# Antibody Fv design against a LuxR family transcriptional regulator

Target, a LuxR family transcriptional regulator from Bacillota (possibly one domain of it): MVQKADRAKLVQQYKEIPIEAGVYQIRNTVNGKIFLNSTFNLKSINGRVITLKLGTDNNRELQKDWNELGEQAFVFEVLEVLKKSDNPFVVPKDELKKMLDSWFDKLQPYGERGYHTLK

Starting Fv, numbered sequentially along the heavy (H:) and light (L:) chains: VH: QVQLVQSGAEVKKPGASVKLSCKASGYTFTTYGMNWVRQAPGQGLEWIGRIVLLIGTTSYAQKFQGRATLTADESTSTAYMELSSLRSEDTAVYFCARMLVLGGDTTMSYWGQGTLVTVSS VL: DIQMTQSPSSLSASVGDRVTITCRASQSIYNYLNWYQQKPGKAPKLLIYAASSLQSGVPSRFSGSGSGTDFTLTISSLQPEDFATYYCQQTLTPSGTFGQGTKVEIK

In silico complex, binder last:
């Protein structure tokens, strides 16, 4: 049936979206503060949006600003996608950590710049 | 390697709508945002909006809110911009531009070739 | 929306001159400011991001400075290929407002 085939095609198209690891930021468009994070699946950014909506995010300062300013004040932006490697000695976990650390060095998302605390 | 190829020129009458396309290649289409920017003849650049499929968000300049509609088809890696209730002031070259975040700052580093839309009676 | 005002609207300069273009935001945009170059019939090209960071492949004679509301693009020694129109853009908010542009012409 045409309707059944159309639904199957739509489900297949969604499933074909590639899973990519990478680094992203959450940026407050009112004060310019940023939150950096990495993930093995960039689709999981939507899960982070859900935790902020529910008020259950682990970053207290980010959650406070989210509650005060609302969802529309924030943007989620991919900074870098982790390139896949054919080299079996490349460990994706280590490469993603290096990528995130490099972005922390570049952006310094502390104090007025962001939601992270210097250690 | 990143390439953005836009649809051909359009001629429209006032009151009509136009839907432009921008086919992307060389990157994971759903992961990066797609911006639309226009430029009227002899004028400056004007941002229209942005779509980010991964997050499911669209953002529009206030001037275009309610008239512009950004969509995309992930299966064909094609972004679309529709502009309704066209006026002569909408005559412009319309660009798509892929978002790239550099230094925490949103940039448009990869641009399509532009599509001329002419609105005349 | 955040208003971006460039000055001057146009200027004439000779090869070798130092050229300065300014951009003012109607409110603080911190360092969320880009500079683009556009030649006739072409799409814009990113020069500077985050107010002062030079994009890859852009000659070092281009530099950006400023933060908050006042920003400057400088070309230290103008070259024949630098005759173009230059735009600033605020990127603090999604609306991504452009300045009206500055046309740099050969004297």
């Amino acid at each position: 049936m045409v309707q059944k085939a159309d639904r199957a095609k739509l489900v297949q198209q969604y499933k074909e979206i590639p899973i990519e690891a990478g680094v992203y930021q959450i940026r407050n468009t009112v004060n310019g503060k940023i939150f950096l994070n990495s993930t093995f699946n960039l689709k999981s950014i939507n899960g982070r949006v859900i935790t902020l909506k529910l008020g259950t995010d682990n970053n207290r300062e980010l959650q406070k600003d989210w509650n005060e300013l609302g969802e529309q004040a924030f943007v989620f932006e991919v900074l870098e996608v982790l390139k896949k490697s054919d080299n079996p000695f490349v460990v994706p976990k280590d490469e993603l950590k290096k990528m995130l650390d490099s972005w922390f060095d570049k952006l310094q998302p502390y104090g007025e710049r962001g939601y992270h605390t210097l250690k | 390697q990143v390439q953005l190829v836009q649809s051909g020129a359009e001629v429209k009458k006032p009151g009509a709508s136009v839907k432009l396309s921008c086919k992307a290649s060389g990157y994971t289409f759903t992961t990066y945002g797609m911006n639309w920017v226009r430029q009227a003849p002899g004028q400056g650049l004007e941002w229209i909006g942005r779509i980010v499929l991964l997050i499911g968000t669209t953002s529009y300049a206030q001037k275009f809110q309610g008239r512009a509609t950004l969509t995309a088809d992930e299966s064909t890696s094609t972004a679309y911009m529709e502009l309704s209730s066209l006026r002569s002031e909408d005559t412009a070259v319309y660009f798509c531009a892929r978002m790239l975040v550099l230094g925490g700052d949103t940039t448009m580093s990869y641009w399509g070739q532009g599509t001329l839309v002419t609105v005349s009676s | 929306d955040i208003q971006m005002t460039q000055s001057p609207s146009s200027l004439s300069a000779s090869v070798g001159d130092r050229v300065t273009i300014t951009c003012r935001a109607s409110q603080s945009i911190y360092n969320y400011l880009n500079w683009y170059q556009q030649k006739p019939g072409k799409a814009p090209k990113l020069l500077i991001y985050a107010a002062s960071s030079l994009q890859s492949g852009v000659p070092s004679r281009f530099s950006g400075s400023g933060s908050g509301t006042d920003f400057t693009l400088t070309i230290s020694s103008l070259q024949p290929e630098d005759f173009a129109t230059y735009y600033c853009q605020q990127t603090l908010t999604p609306s991504g407002t452009f300045g009206q542009g500055t046309k740099v012409e050969i004297k």

Each effect reported here is judged from a modelled interface, so structures and outcomes alike are computed, not measured.

Candidate 1 adds H:V101T and L:P94F to the starting design, the first template, and is a far poorer predicted binder. In the template, H:V101 of CDR-H3 lies against target strand residues E77 and L79, and L:P94 of CDR-L3 against target T29. The candidate cannot be placed reliably, so the effects of the polar threonine and the bulky phenylalanine cannot be separated.

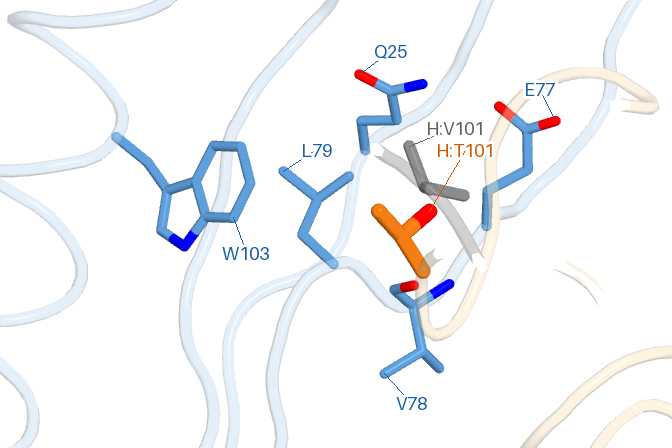
H:V101T laid onto the template's pose near target E77 and L79, with the old side chain gray, the new one orange and target residues blue. These views use one predicted model apiece and draw its polar contacts as dashes; some don't hold up in repeat predictions, and the text doesn't count them.

Candidate 2, with L:Y30F, L:Y32L and L:T93I, gives a much poorer predicted binder with no dependable pose. In the template's CDR-L1, L:Y30 rests on target N31, while L:Y32 packs against target R27 and G32 and hydrogen-bonds to the G32 backbone. L:T93 only grazes target T29. Leucine lacks both the ring and the hydroxyl of L:Y32, a plausible but unisolated cause.

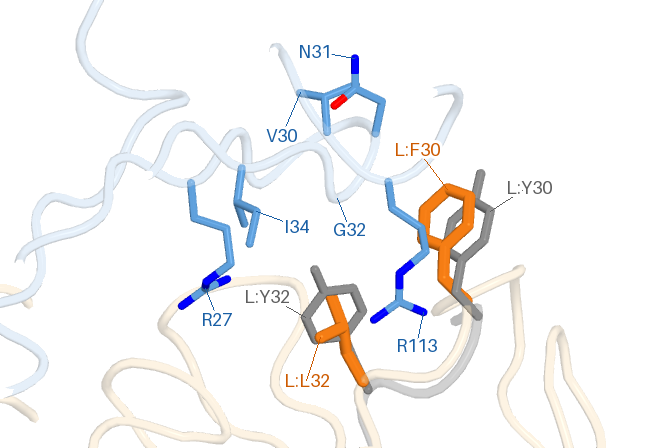
L:Y30F and L:Y32L near target R27, N31 and G32.

Candidate 3 combines H:Y32L, H:V101P and L:P94W. A far poorer predicted binder results, again without a settled pose. The original residues touch target V81, the E77/L79 pair and T29, respectively. Proline may distort CDR-H3, and tryptophan may be too large beside target T29.

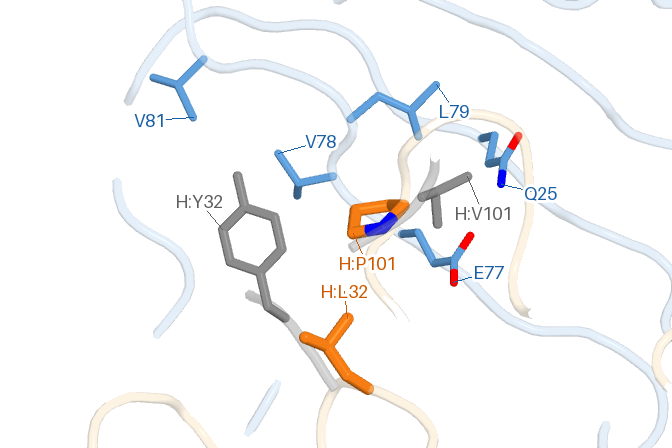
H:V101P and H:Y32L near target E77, L79 and V81.

Candidate 4 carries H:G104H and L:Y30F and is a poorer predicted binder. The backbone hydrogen bond from H:G104 to target Q25 disappears, the histidine finds no lasting contact, and H:V101 comes away from target E77. L:F30 keeps the contact with target N31 and adds G32, which suggests that the trouble lies in CDR-H3.

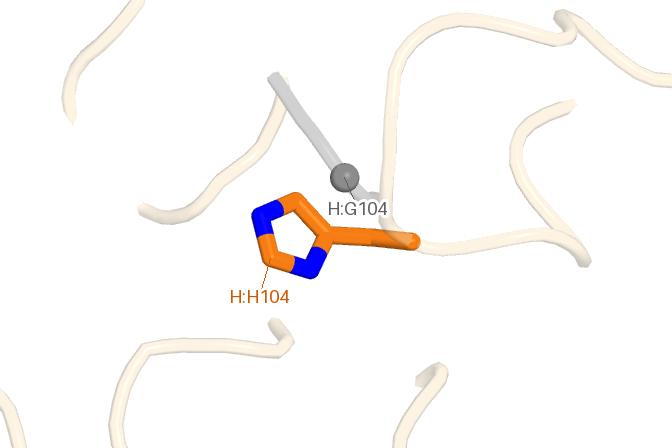
H:G104H, with the old binder laid onto the new pose and no target residue close enough to draw.

Candidate 5 makes the replacements H:G104D, L:Y32K and L:T91S. It is a much poorer predicted binder, and its placement is uncertain. All three original residues form hydrogen bonds: H:G104 to target Q25, L:Y32 to the target G32 backbone, and L:T91, through its backbone, to target R27. Lysine would also bring a positive charge close to R27, which may contribute.

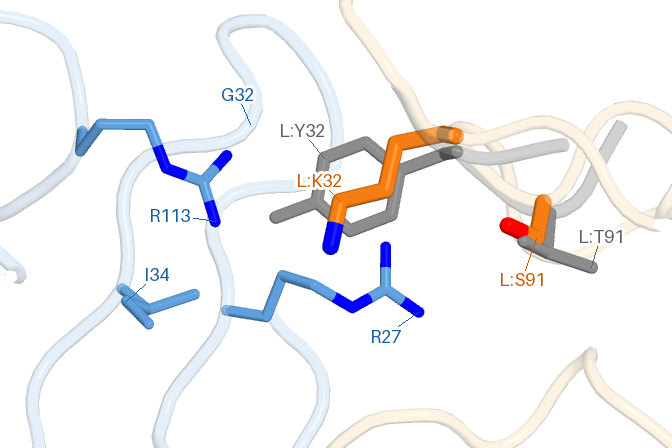
L:Y32K and L:T91S laid onto the template's pose near target R27 and G32.

Candidate 6, with H:M34I and H:T106P, is a better predicted binder and becomes the template. H:T106 in CDR-H3 hydrogen-bonds to target R27 and E77, whereas the proline simply packs against R27. Position H:34 in CDR-H1 has no lasting target contact with either residue. The contacts do not explain the gain, though a stiffer CDR-H3 or better packing within the Fv might.

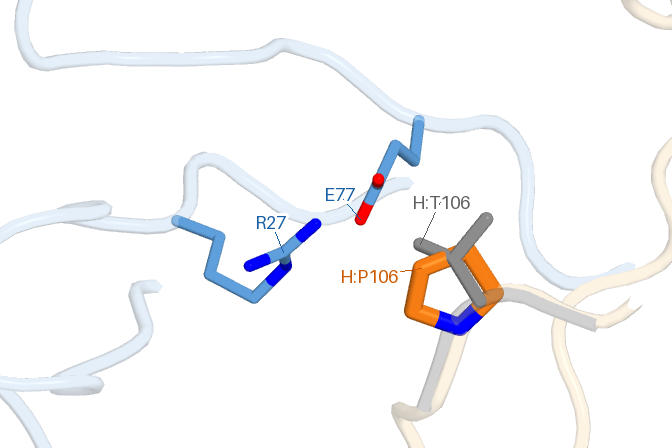
H:T106P beside target R27 and E77.

Candidate 7 changes CDR-H2 by H:L54Q and H:I55V, producing a poorer predicted binder. H:L54 packs against target L42 and K43 and makes a backbone hydrogen bond to N46, but glutamine keeps only the L42 contact. H:V55 retains target F76 and adds I45. Nearby, H:R50 forms a salt bridge with target E77 but also approaches the like-charged R27. The largely hydrophobic patch probably suits leucine better than glutamine.

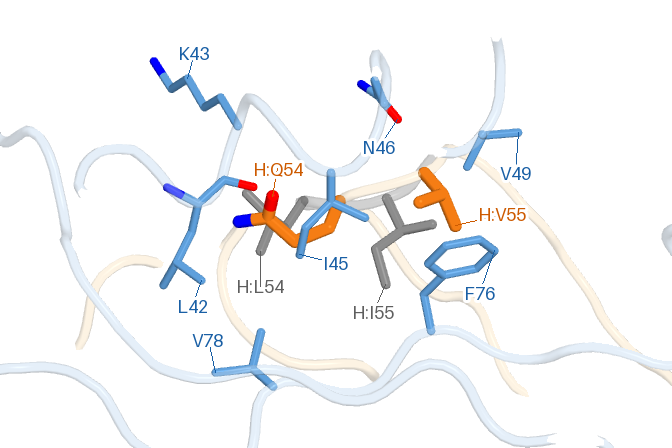
H:L54Q and H:I55V among target L42, K43, I45, N46 and F76.

Candidate 8 pairs H:R50I with H:I55D and is a far poorer predicted binder that lacks a reliable pose. H:R50, salt-bridged to target E77 in the starting design, only brushes V75 and E77 in this template. H:I55 sits against target F76, where burying an aspartate would probably be costly.

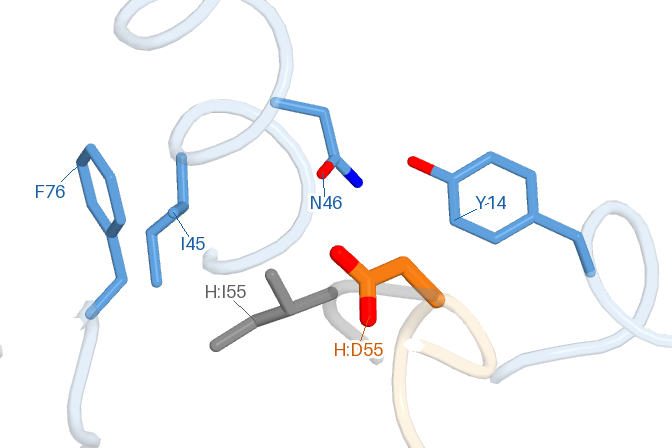
H:I55D laid onto the template's pose near target I45, N46 and F76.

Candidate 9 introduces H:P106R and L:Y30L. The result is a much poorer predicted binder, in a shifted pose. The arginine packs against target E77 and forms a salt bridge with it, but sits close to the positive R27, against which the proline rested. L:L30 only skims target N31 and G32. H:I55 gains target I45, while H:T30 loses I17 and L:Y32 loses its packing on G32. The salt bridge does not appear to repay the repulsion and lost packing.

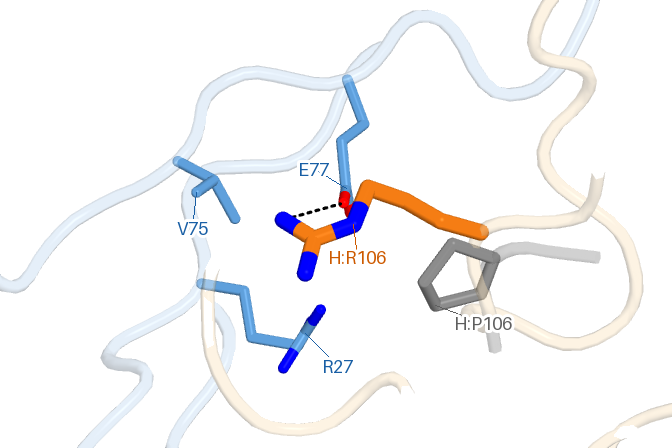
H:P106R near target R27, V75 and E77.

Candidate 10, carrying H:L53K, H:L54D and L:L92T, is a far poorer predicted binder with no trustworthy placement. In the template, H:L53 lightly touches target Y14 and I17, and H:L54 engages L42, K43 and N46. L:L92 packs against target T29 and makes a backbone hydrogen bond to R27. Charges in place of the CDR-H2 leucines probably fit their partly nonpolar surroundings badly, although L:L92T may share the blame.

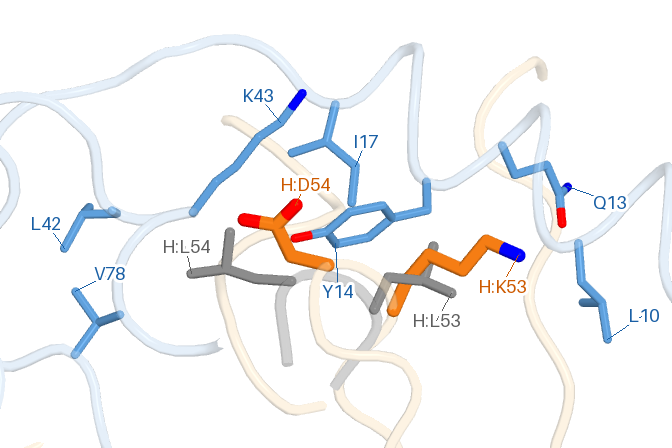
H:L54D and H:L53K laid onto the template's pose near target Y14, I17, L42 and K43.

Candidate 11 brings together H:G33A, H:V52S and H:D105G, yielding a better predicted binder that takes over as the template. Positions H:33 and H:52 have no lasting target contact before or after. H:G105 just reaches target Q25, where the aspartate made no steady contact, and H:P106 stops packing against target R27. The contacts leave the gain unexplained; the replacements may act through loop shape.

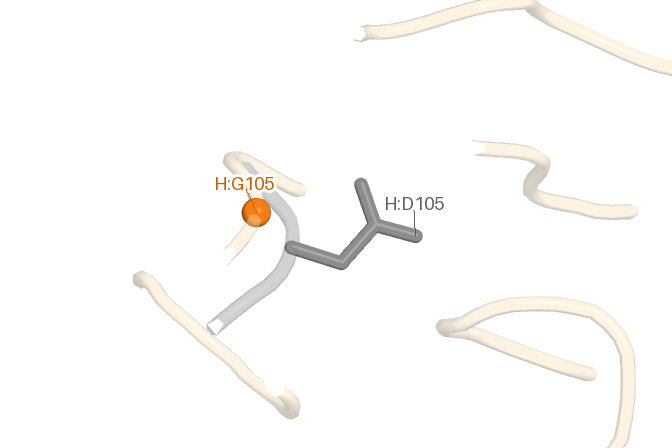
H:D105G, with no target residue close enough to draw.

Candidate 12 has H:T31L and H:M99E. It is a better predicted binder, and both replacements pass into the template. In CDR-H1, H:T31 packs against target V78, and the longer leucine spans both V78 and L42. H:L54 gains target I45, F76 and E77, while H:Y32 loses V81. H:M99 scarcely touches target E77, and the glutamate now puts a like charge near it. Extra hydrophobic packing is the likelier source of the gain, but neither replacement is tested alone.

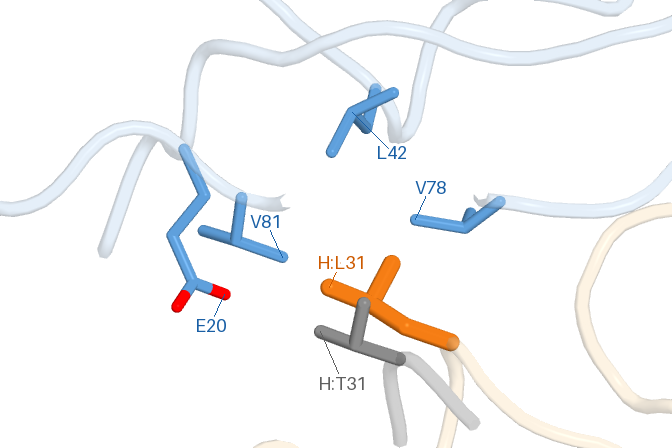
H:T31L near target L42, V78 and V81.

Candidate 13, with H:G104Q and L:L92N, comes out as a poorer predicted binder. H:Q104 keeps the backbone hydrogen bond to target Q25 and adds packing against L107. L:N92 keeps the leucine's contacts and adds hydrogen bonds to target R27 and the T29 backbone, while L:Y30 gains contacts with target V30 and G32. However, L:Y32 loses its hydrogen bond to G32, and H:L54 and H:E99 move away from target E77. The new contacts seem not to make up for disturbing the existing fit.

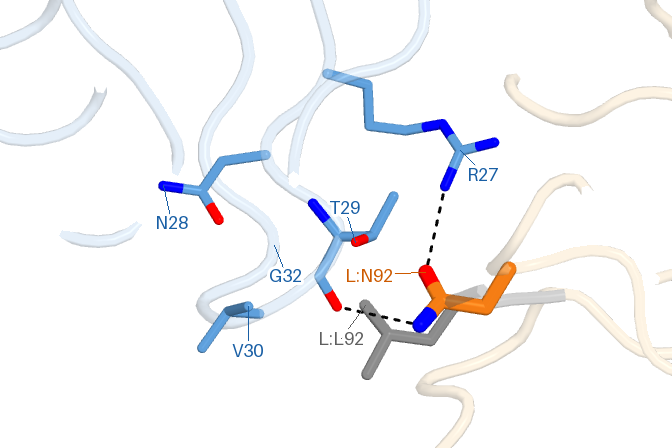
L:L92N near target R27, T29 and V30.

Candidate 14 combines H:V101T, H:G105R and L:Y30L and is about as good a predicted binder as the template, which stays in place. H:T101 packs against target E77 and L79 as the similarly shaped valine does, so threonine is tolerated in this setting, unlike in the combination of candidate 1. H:R105 has no lasting contact, and L:L30 only grazes target N31 and G32. H:P106 regains target R27, while L:Y32 loses its hold on G32 and L:T91 its hydrogen bond to R27.

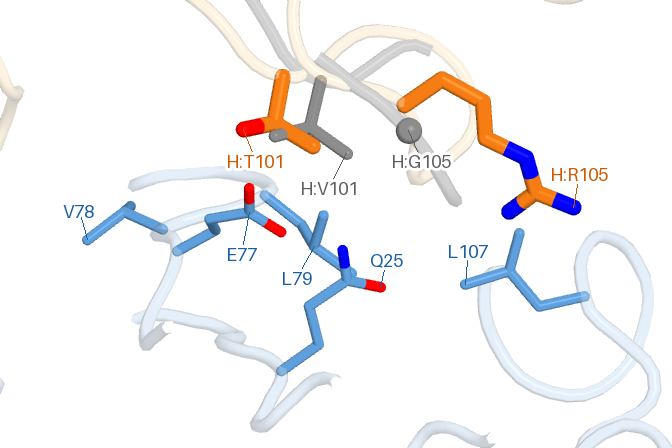
H:V101T and H:G105R near target Q25, E77 and L79.

The best design is candidate 12, a far better predicted binder than the start, with a confidently modelled interface. It carries H:T31L, H:G33A, H:M34I, H:V52S, H:M99E, H:D105G and H:T106P, and its light chain is unchanged.

Final Fv: VH: QVQLVQSGAEVKKPGASVKLSCKASGYTFTLYAINWVRQAPGQGLEWIGRISLLIGTTSYAQKFQGRATLTADESTSTAYMELSSLRSEDTAVYFCARELVLGGGPTMSYWGQGTLVTVSS VL: DIQMTQSPSSLSASVGDRVTITCRASQSIYNYLNWYQQKPGKAPKLLIYAASSLQSGVPSRFSGSGSGTDFTLTISSLQPEDFATYYCQQTLTPSGTFGQGTKVEIK

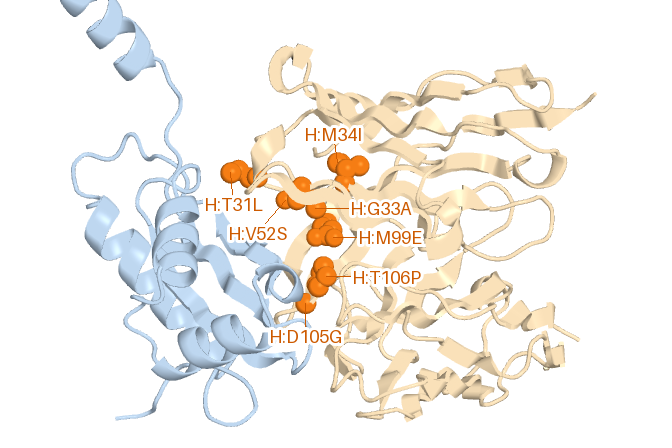
The final complex, with the target pale blue, the binder pale orange and side chains that differ from the start as orange spheres.

The predictions favor hydrophobic side chains at H:31, H:54 and H:55, covering target L42, I45, V49 and F76 through V78. H:T28 hydrogen-bonds to target E20, and H:Y32 rests on V78. In CDR-H3 they favor valine or similarly sized threonine at H:101 against target E77 and L79, glycine at H:104 beside Q25, and proline at H:106. The light chain holds the target stretch from R27 to G32 through tyrosines at L:30 and L:32, backbone hydrogen bonds from L:T91 and L:L92, and the compact L:P94.

The predictions disfavor candidates with polar or charged residues at H:54 or H:55, side chains at H:104, positive charges near target R27, large aromatics at L:94, or a replaced L:Y32. These patterns are inferred from combined replacements, and added hydrogen bonds or salt bridges do not by themselves ensure a better predicted binder.